# A helical minibinder against ureidoglycolate hydrolase

The starting design is a 79-residue minibinder that rests its third and fourth helices against ureidoglycolate hydrolase from an unclassified Polynucleobacter. The structures and outcomes described here are predictions from a structural model, plausible but untested by experiment.

Target sequence: MIESQIKARSITRDDFSPFGELLMCEGAVTYACNQGRATRYHDLLKNIDVSEGVGRVGLSIYKSTPSSIPFKIEAMERHPLGTQAFIPMTMDPESRYLVAVAPAGEFDKNKILAFIVNGQIGVNYKKGVWHLPIVALDTDMDFLAVDRIGVGINCDETCFFPGELIIK

Starting binder: GRLLTDEQIRRFGLTEAEAAEIDRLIRQLAAGEISDDELAAAIRQLQQRMREEDPRRMGVPLFKALAEVIIEIYERLMQ

The two are predicted to dock like this:
Amino acid sequence: MIESQIKARSITRDDFSPFGELLMCEGAVTYACNQGRATRYHDLLKNIDVSEGVGRVGLSIYKSTPSSIPFKIEAMERHPLGTQAFIPMTMDPESRYLVAVAPAGEFDKNKILAFIVNGQIGVNYKKGVWHLPIVALDTDMDFLAVDRIGVGINCDETCFFPGELIIK
Amino acid sequence: GRLLTDEQIRRFGLTEAEAAEIDRLIRQLAAGEISDDELAAAIRQLQQRMREEDPRRMGVPLFKALAEVIIEIYERLMQ
Repeated sequence: MIESQIKARSITRDDFSPFGELLMCEGAVTYACNQGRATRYHDLLKNIDVSEGVGRVGLSIYKSTPSSIPFKIEAMERHPLGTQAFIPMTMDPESRYLVAVAPAGEFDKNKILAFIVNGQIGVNYKKGVWHLPIVALDTDMDFLAVDRIGVGINCDETCFFPGELIIK
Repeated sequence: GRLLTDEQIRRFGLTEAEAAEIDRLIRQLAAGEISDDELAAAIRQLQQRMREEDPRRMGVPLFKALAEVIIEIYERLMQ
């Protein structure tokens, strides 16, 4: 049957900007704090928005077991009522996870971009952006999720045939 | 004749119209009128319509099972 492949690349702010923001210390404005005991990497995520309807910020933990590349995509999802951030809780520079995204609106398989993300970097998806559910690579990873708690339908899914799409 | 069986239609929770649409898409693929990608996209669109009607319809495990049946039917037609 069909099979297509997407090559994952290293994530950058420029490549990711149509889909959301990165929680990434590189390039951030910094301030010394607490008499030099800490450095604040300032204002990394500017657009957490969960306000649509009667919504509030929720904090959740995703405890993920690892998968590997090549990765067979089964489904992608979107959250039209709020942004969704995932922040690796271990901040381990040796850990990695897989991100795949497509523009908001009608799903278009041909517009998927895929990234391998270092475990010191978080992501914040814009409202309605299609994205792969969280996929740790190589080792267990825990993620802090920051997203909307509220009424209303807030999860759409689109599914793939077996082997239809592989990230390598 | 009908490509999906009555058992399969019941298993996947398909209406008669939805089953007929799937049959038509498989035959179009076999006739070279659409590509593999076009079939997959059309089945995803069908899934979305089903889930807009009732979000409990055609989730990921059931979609995977349907996709396997579609591939099996297509392969039999092409023997």

Binder residues L39, A40, I43, F63, A67, I70 and I71 gather around target F161, which lies in a loop. Neighboring binder side chains touch target M1, I2 and C159, and salt bridges reach target E74, K109, E157 and E164. Every mutation is in the binder, and each trial builds on the running best, initially this design.

## Around target F161 and C159

Binder L39 packs against target F161. How does L39N fare against the running best? It is predicted to fare about equally and is not kept. The asparagine only grazes F161, suggesting that this leucine's packing is dispensable here.

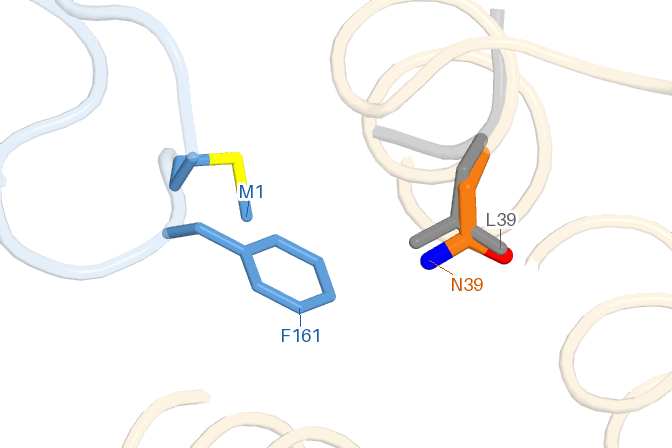
L39N beside target M1 and F161, with the old side chain gray, the new one orange and target residues blue. Dashes in these pictures mark polar contacts in a single prediction; the text counts only contacts that most of the models share.

Binder K64 forms a salt bridge with target E74, while I71 touches target M1 and F161. Do K64E and I71V together strengthen binding? No, predicted binding gets far weaker, and the model cannot place the binder reliably. Glutamate may repel E74, and the shorter valine may leave a gap, but their effects cannot be separated.

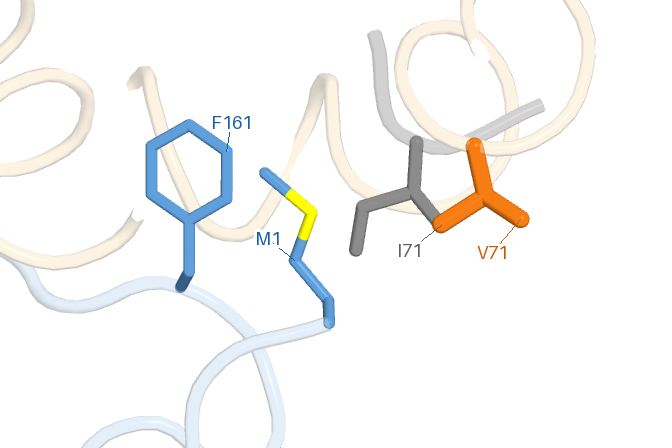
I71V near target M1 and F161, overlaid on the earlier design's pose.

Binder E68 has no steady contact with the target. Is E68S likely to make the binder stickier? No, it is likely much less sticky, with no dependable pose. The contacts do not explain this. Serine favors helices less than glutamate does, so it might unsettle helix 4.

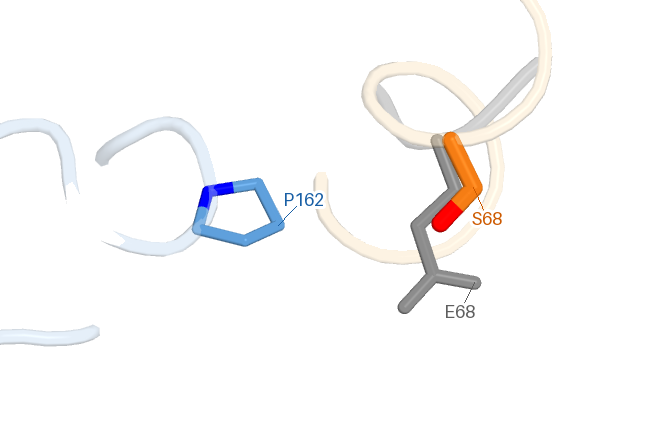
E68S near target P162, overlaid on the earlier design's pose.

Binder V60 rests on target C159. Could V60T weaken the interaction? Unlikely; it should stay similar, and valine remains. Threonine, shaped much like valine, keeps the C159 contact and adds a hydrogen bond to target E157. That bond may merely repay the cost of taking a hydroxyl out of water.

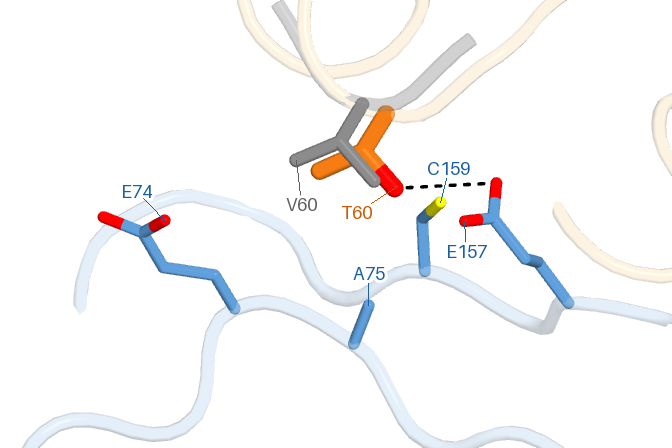
V60T with target E74, A75, E157 and C159.

Binder I43 lies against target F161. How does I43M compare with the running best? It fares better in the prediction and becomes the new running best. Methionine touches the same residue, so the likely gain is in fit, with a flexible, unbranched chain settling more snugly against the ring.

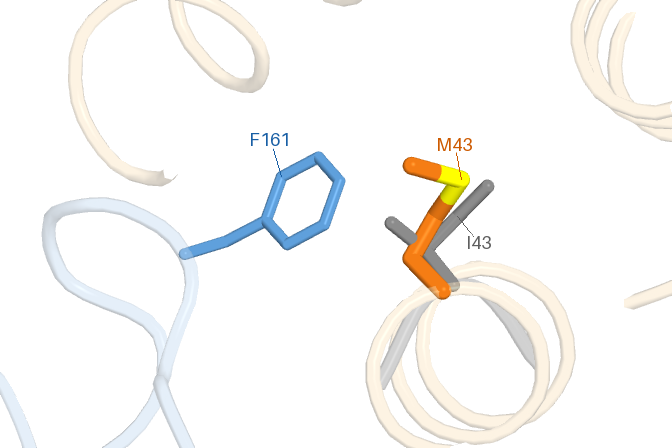
I43M beside target F161.

Binder R44 packs on target F107 and C159 and forms a salt bridge with target E164. Does R44I strengthen binding? No, computed binding is far weaker, and no convincing pose emerges. Isoleucine is short and uncharged, so it probably cannot replace either arginine's reach or its pairing with E164.

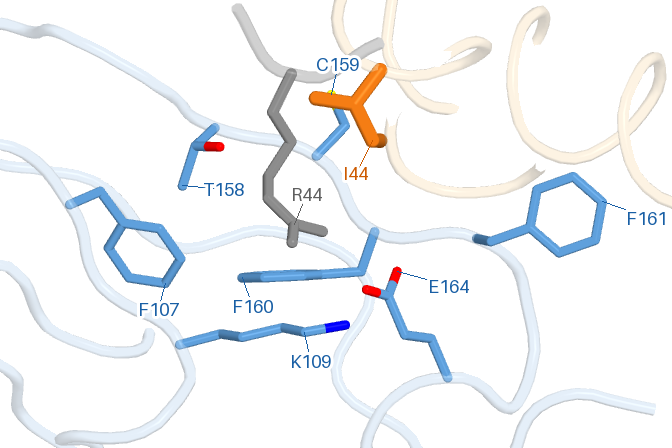
R44I with target F107, C159 and E164 among the surrounding residues.

## The start of helix 3 and the charges nearby

Binder D36 touches target M1 and I2 and hydrogen bonds to the I2 backbone. Is D36Y likely to make the binder stickier? No, binding is likely unchanged, and the mutation is not kept. Tyrosine instead packs on target F161 and bonds to the backbone of target P162. Binder D37 gains a hydrogen bond to target S4 and binder I71 reaches P162, while binder Q47 loses its bond to the target C159 backbone. The exchanges appear to cancel.

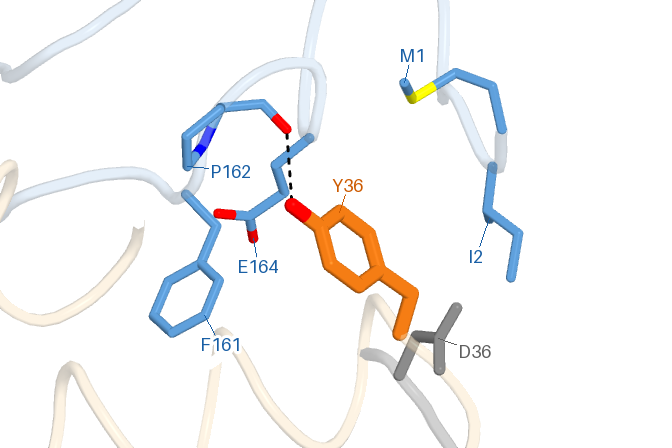
D36Y with target M1, I2, F161, P162 and E164.

Binder D37 forms a salt bridge with target K109 but sits near the like charge of target E164, and M43 packs on target F161. Could D37T with M43I weaken the interaction? Yes, it likely does, so neither is kept. Threonine only brushes target I2 and K109, while isoleucine still touches F161. Binder R44 trades target F107 for F160, and Q47 loses its backbone bond. Undoing the favorable methionine probably contributes, and the missing salt bridge may add to the cost.

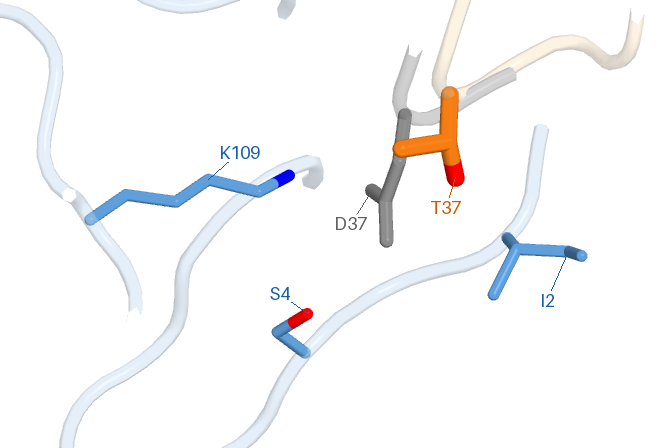
D37T with target I2, S4 and K109.

Binder L39 touches target F161, and K64 pairs with target E74. How does the variant with L39F and K64R fare? It is predicted to fare worse and is set aside. Phenylalanine reaches target M1 as well as F161, and arginine packs on E74 while keeping the salt bridge. However, binder A40 loses touch with F161, and the Q47 bond disappears. The bulky ring may crowd its neighbors, though neither mutation is tested alone.

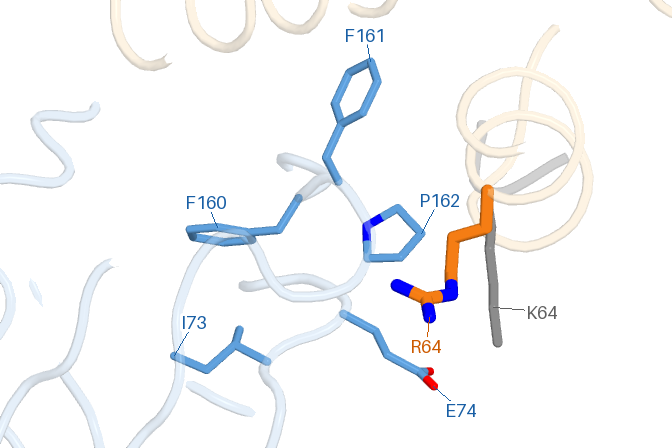
K64R with target I73, E74, F160, F161 and P162.

Binder D36 contacts target M1 and I2, and L39 contacts target F161. Do D36E and L39D strengthen binding? No, modelled binding becomes far weaker, and the binder's placement is uncertain. Since position 39 accepts neutral asparagine, the similarly sized aspartate may suffer from carrying a charge beside F161. The longer glutamate could also disturb the bond to I2.

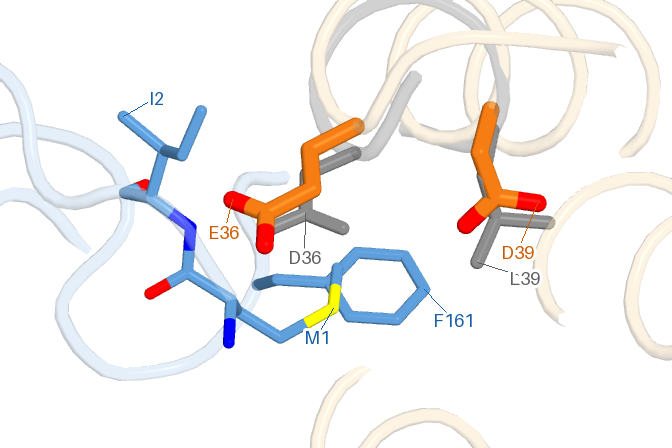
D36E and L39D near target M1, I2 and F161, overlaid on the earlier design's pose.

Binder A40 sits against target F161, and K64 has its salt bridge to target E74. Are A40R and K64R likely to make the binder stickier? Yes, likely much stickier, and both join the running best. R40 packs on target M1, F161 and E164 and bonds to the I2 backbone, despite the positive target K109 nearby. R64 packs on target E74 and P162 and bonds to the F160 backbone, while the Q47 bond is lost. R40's wide reach is a plausible source of the gain, since K64R also appears in the weaker L39F variant, but the credit belongs to the pair.

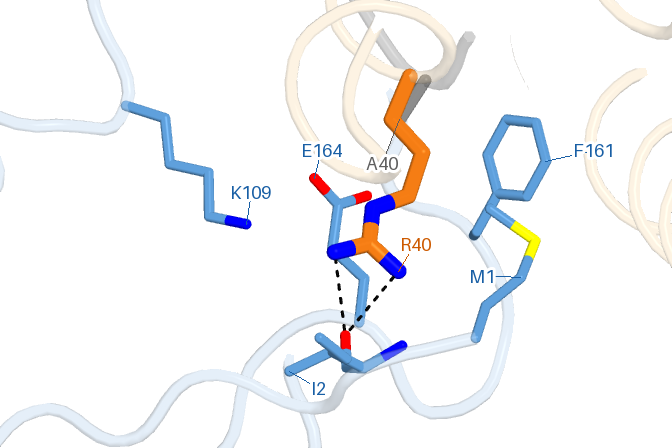
A40R with target M1, I2, K109, F161 and E164.

Binder L39, now next to R40, still packs on target F161. Could L39K weaken the interaction? Yes, it likely weakens it greatly, leaving no reliable pose, so leucine stays. With aspartate also appearing in a much weaker variant, charge of either sign may suit this partly enclosed spot poorly. Lysine could also repel binder R40.

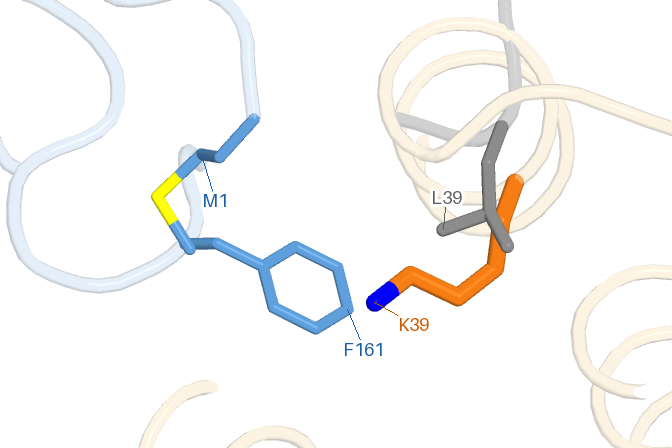
L39K near target M1 and F161.

## The rim at target E106 and the strand from E157 to C159

Binder Q45 hydrogen bonds to target E106, while L62 makes no lasting target contact. How does the variant with Q45K and L62A fare? It is predicted to fare better, and both mutations are carried forward. K45 forms a salt bridge with E106, A62 still has no steady contact, and Q47 regains its bond to the target C159 backbone. Charge pairing is the readiest explanation, although an indirect effect of alanine cannot be excluded.

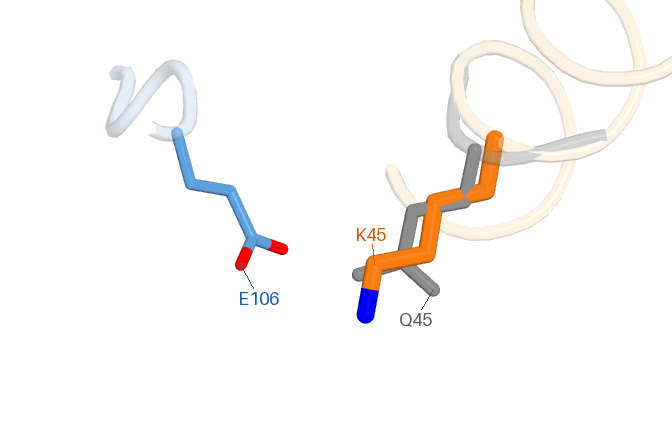
Q45K beside target E106.

Binder V60 now touches target A75 as well as C159. Does V60L strengthen binding? Yes, predicted binding strengthens, making this the running best. Leucine keeps both contacts, reaches target E74 and hydrogen bonds through its backbone to target E157. Binder F63 gains packing on target F160, although binder R51 loses its salt bridge to E157 and R64 leaves E74. Given that valine-sized threonine made little difference, extra nonpolar reach probably matters here.

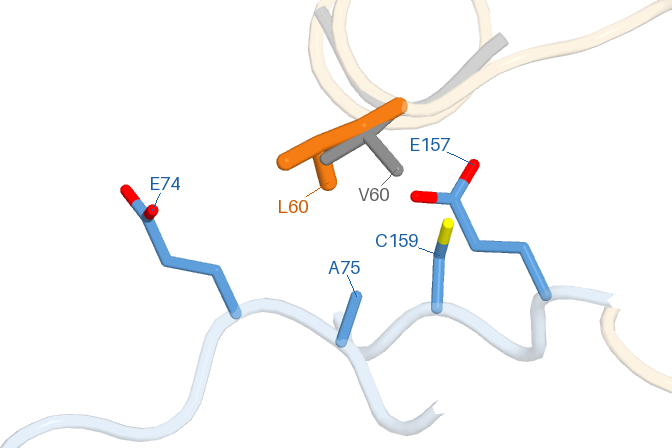
V60L with target E74, A75, E157 and C159.

Binder K45 pairs with target E106, and R64 rests on target P162. Are K45E and R64D likely to make the binder stickier? No, likely far less sticky, and neither is kept. E45 has no steady contact, and D64 hardly reaches P162. Also lost are binder R40's salt bridge to target E164, binder P55's packing on target I153 and L60's backbone bond. Both reversals put negative charge near acidic target residues, E106 and E74, so repulsion is plausible at either site.

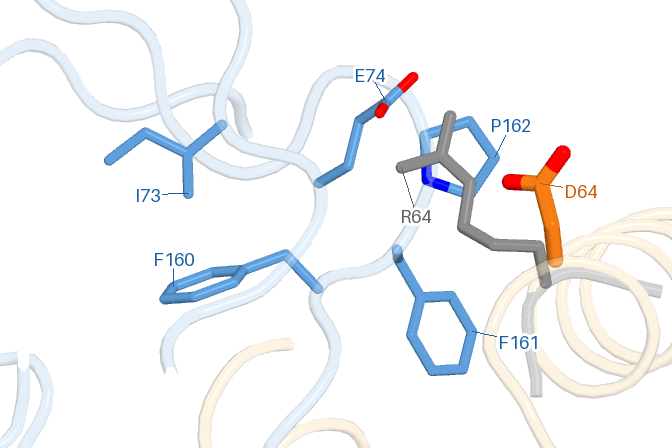
R64D with target I73, E74, F160, F161 and P162.

Binder R51 only skims target C155 and E157, while F63 packs on target C159, F160 and F161. Could R51Y and F63Y weaken the interaction? Yes, they likely weaken it greatly and are not kept. Y51 bonds to the C155 backbone and packs on target D156, and Y63 retains the phenylalanine's partners. Yet the Q47 and L60 hydrogen bonds and the P55 contact vanish. A buried hydroxyl at 63 or a ring at 51 could be shifting the binder.

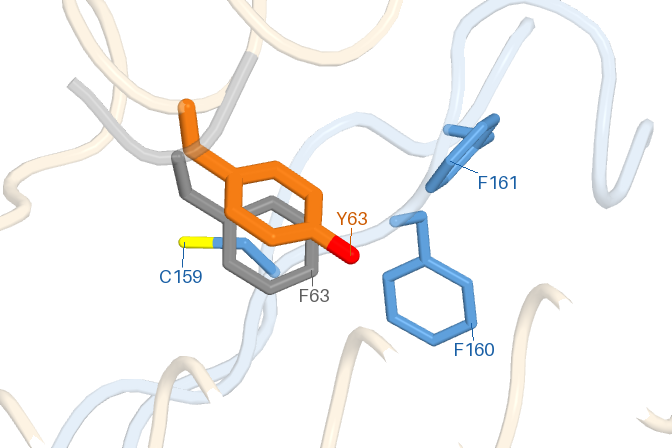
F63Y with target C159, F160 and F161.

## The interface as a whole

The best design overall carries A40R, I43M, Q45K, V60L, L62A and K64R. It is predicted to bind far better than the start, and its interface is modelled with confidence.

Final binder: GRLLTDEQIRRFGLTEAEAAEIDRLIRQLAAGEISDDELRAAMRKLQQRMREEDPRRMGLPAFRALAEVIIEIYERLMQ

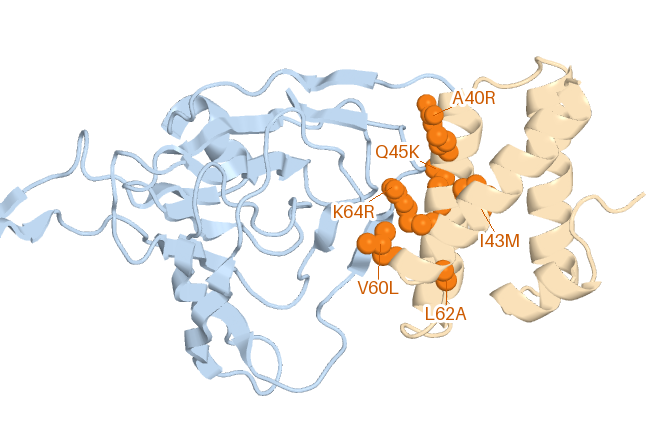
The final complex, with the target pale blue, the binder pale orange and the side chains that differ from the start as orange spheres.

The predictions favor a largely nonpolar cradle for target F161, built from binder L39, M43, F63, A67, I70 and I71, with L60 covering target A75 and C159. Flexible methionine at 43 and longer leucine at 60 each help on their own. Position 39 tolerates leucine or neutral asparagine.

Around this core, the predictions favor long, positive side chains: R40 and R44 toward target E164, K45 toward target E106, and R64 beside target P162. R44 has the most direct support, since the others arrive in paired mutations. Binder D37 supplies the opposite charge for target K109.

They disfavor lysine at 39, isoleucine at 44 and serine at 68, even though E68 makes no steady target contact. Paired trials also warn, less conclusively, against aspartate or phenylalanine at 39, acids at 45 and 64, and tyrosine at 51 or 63.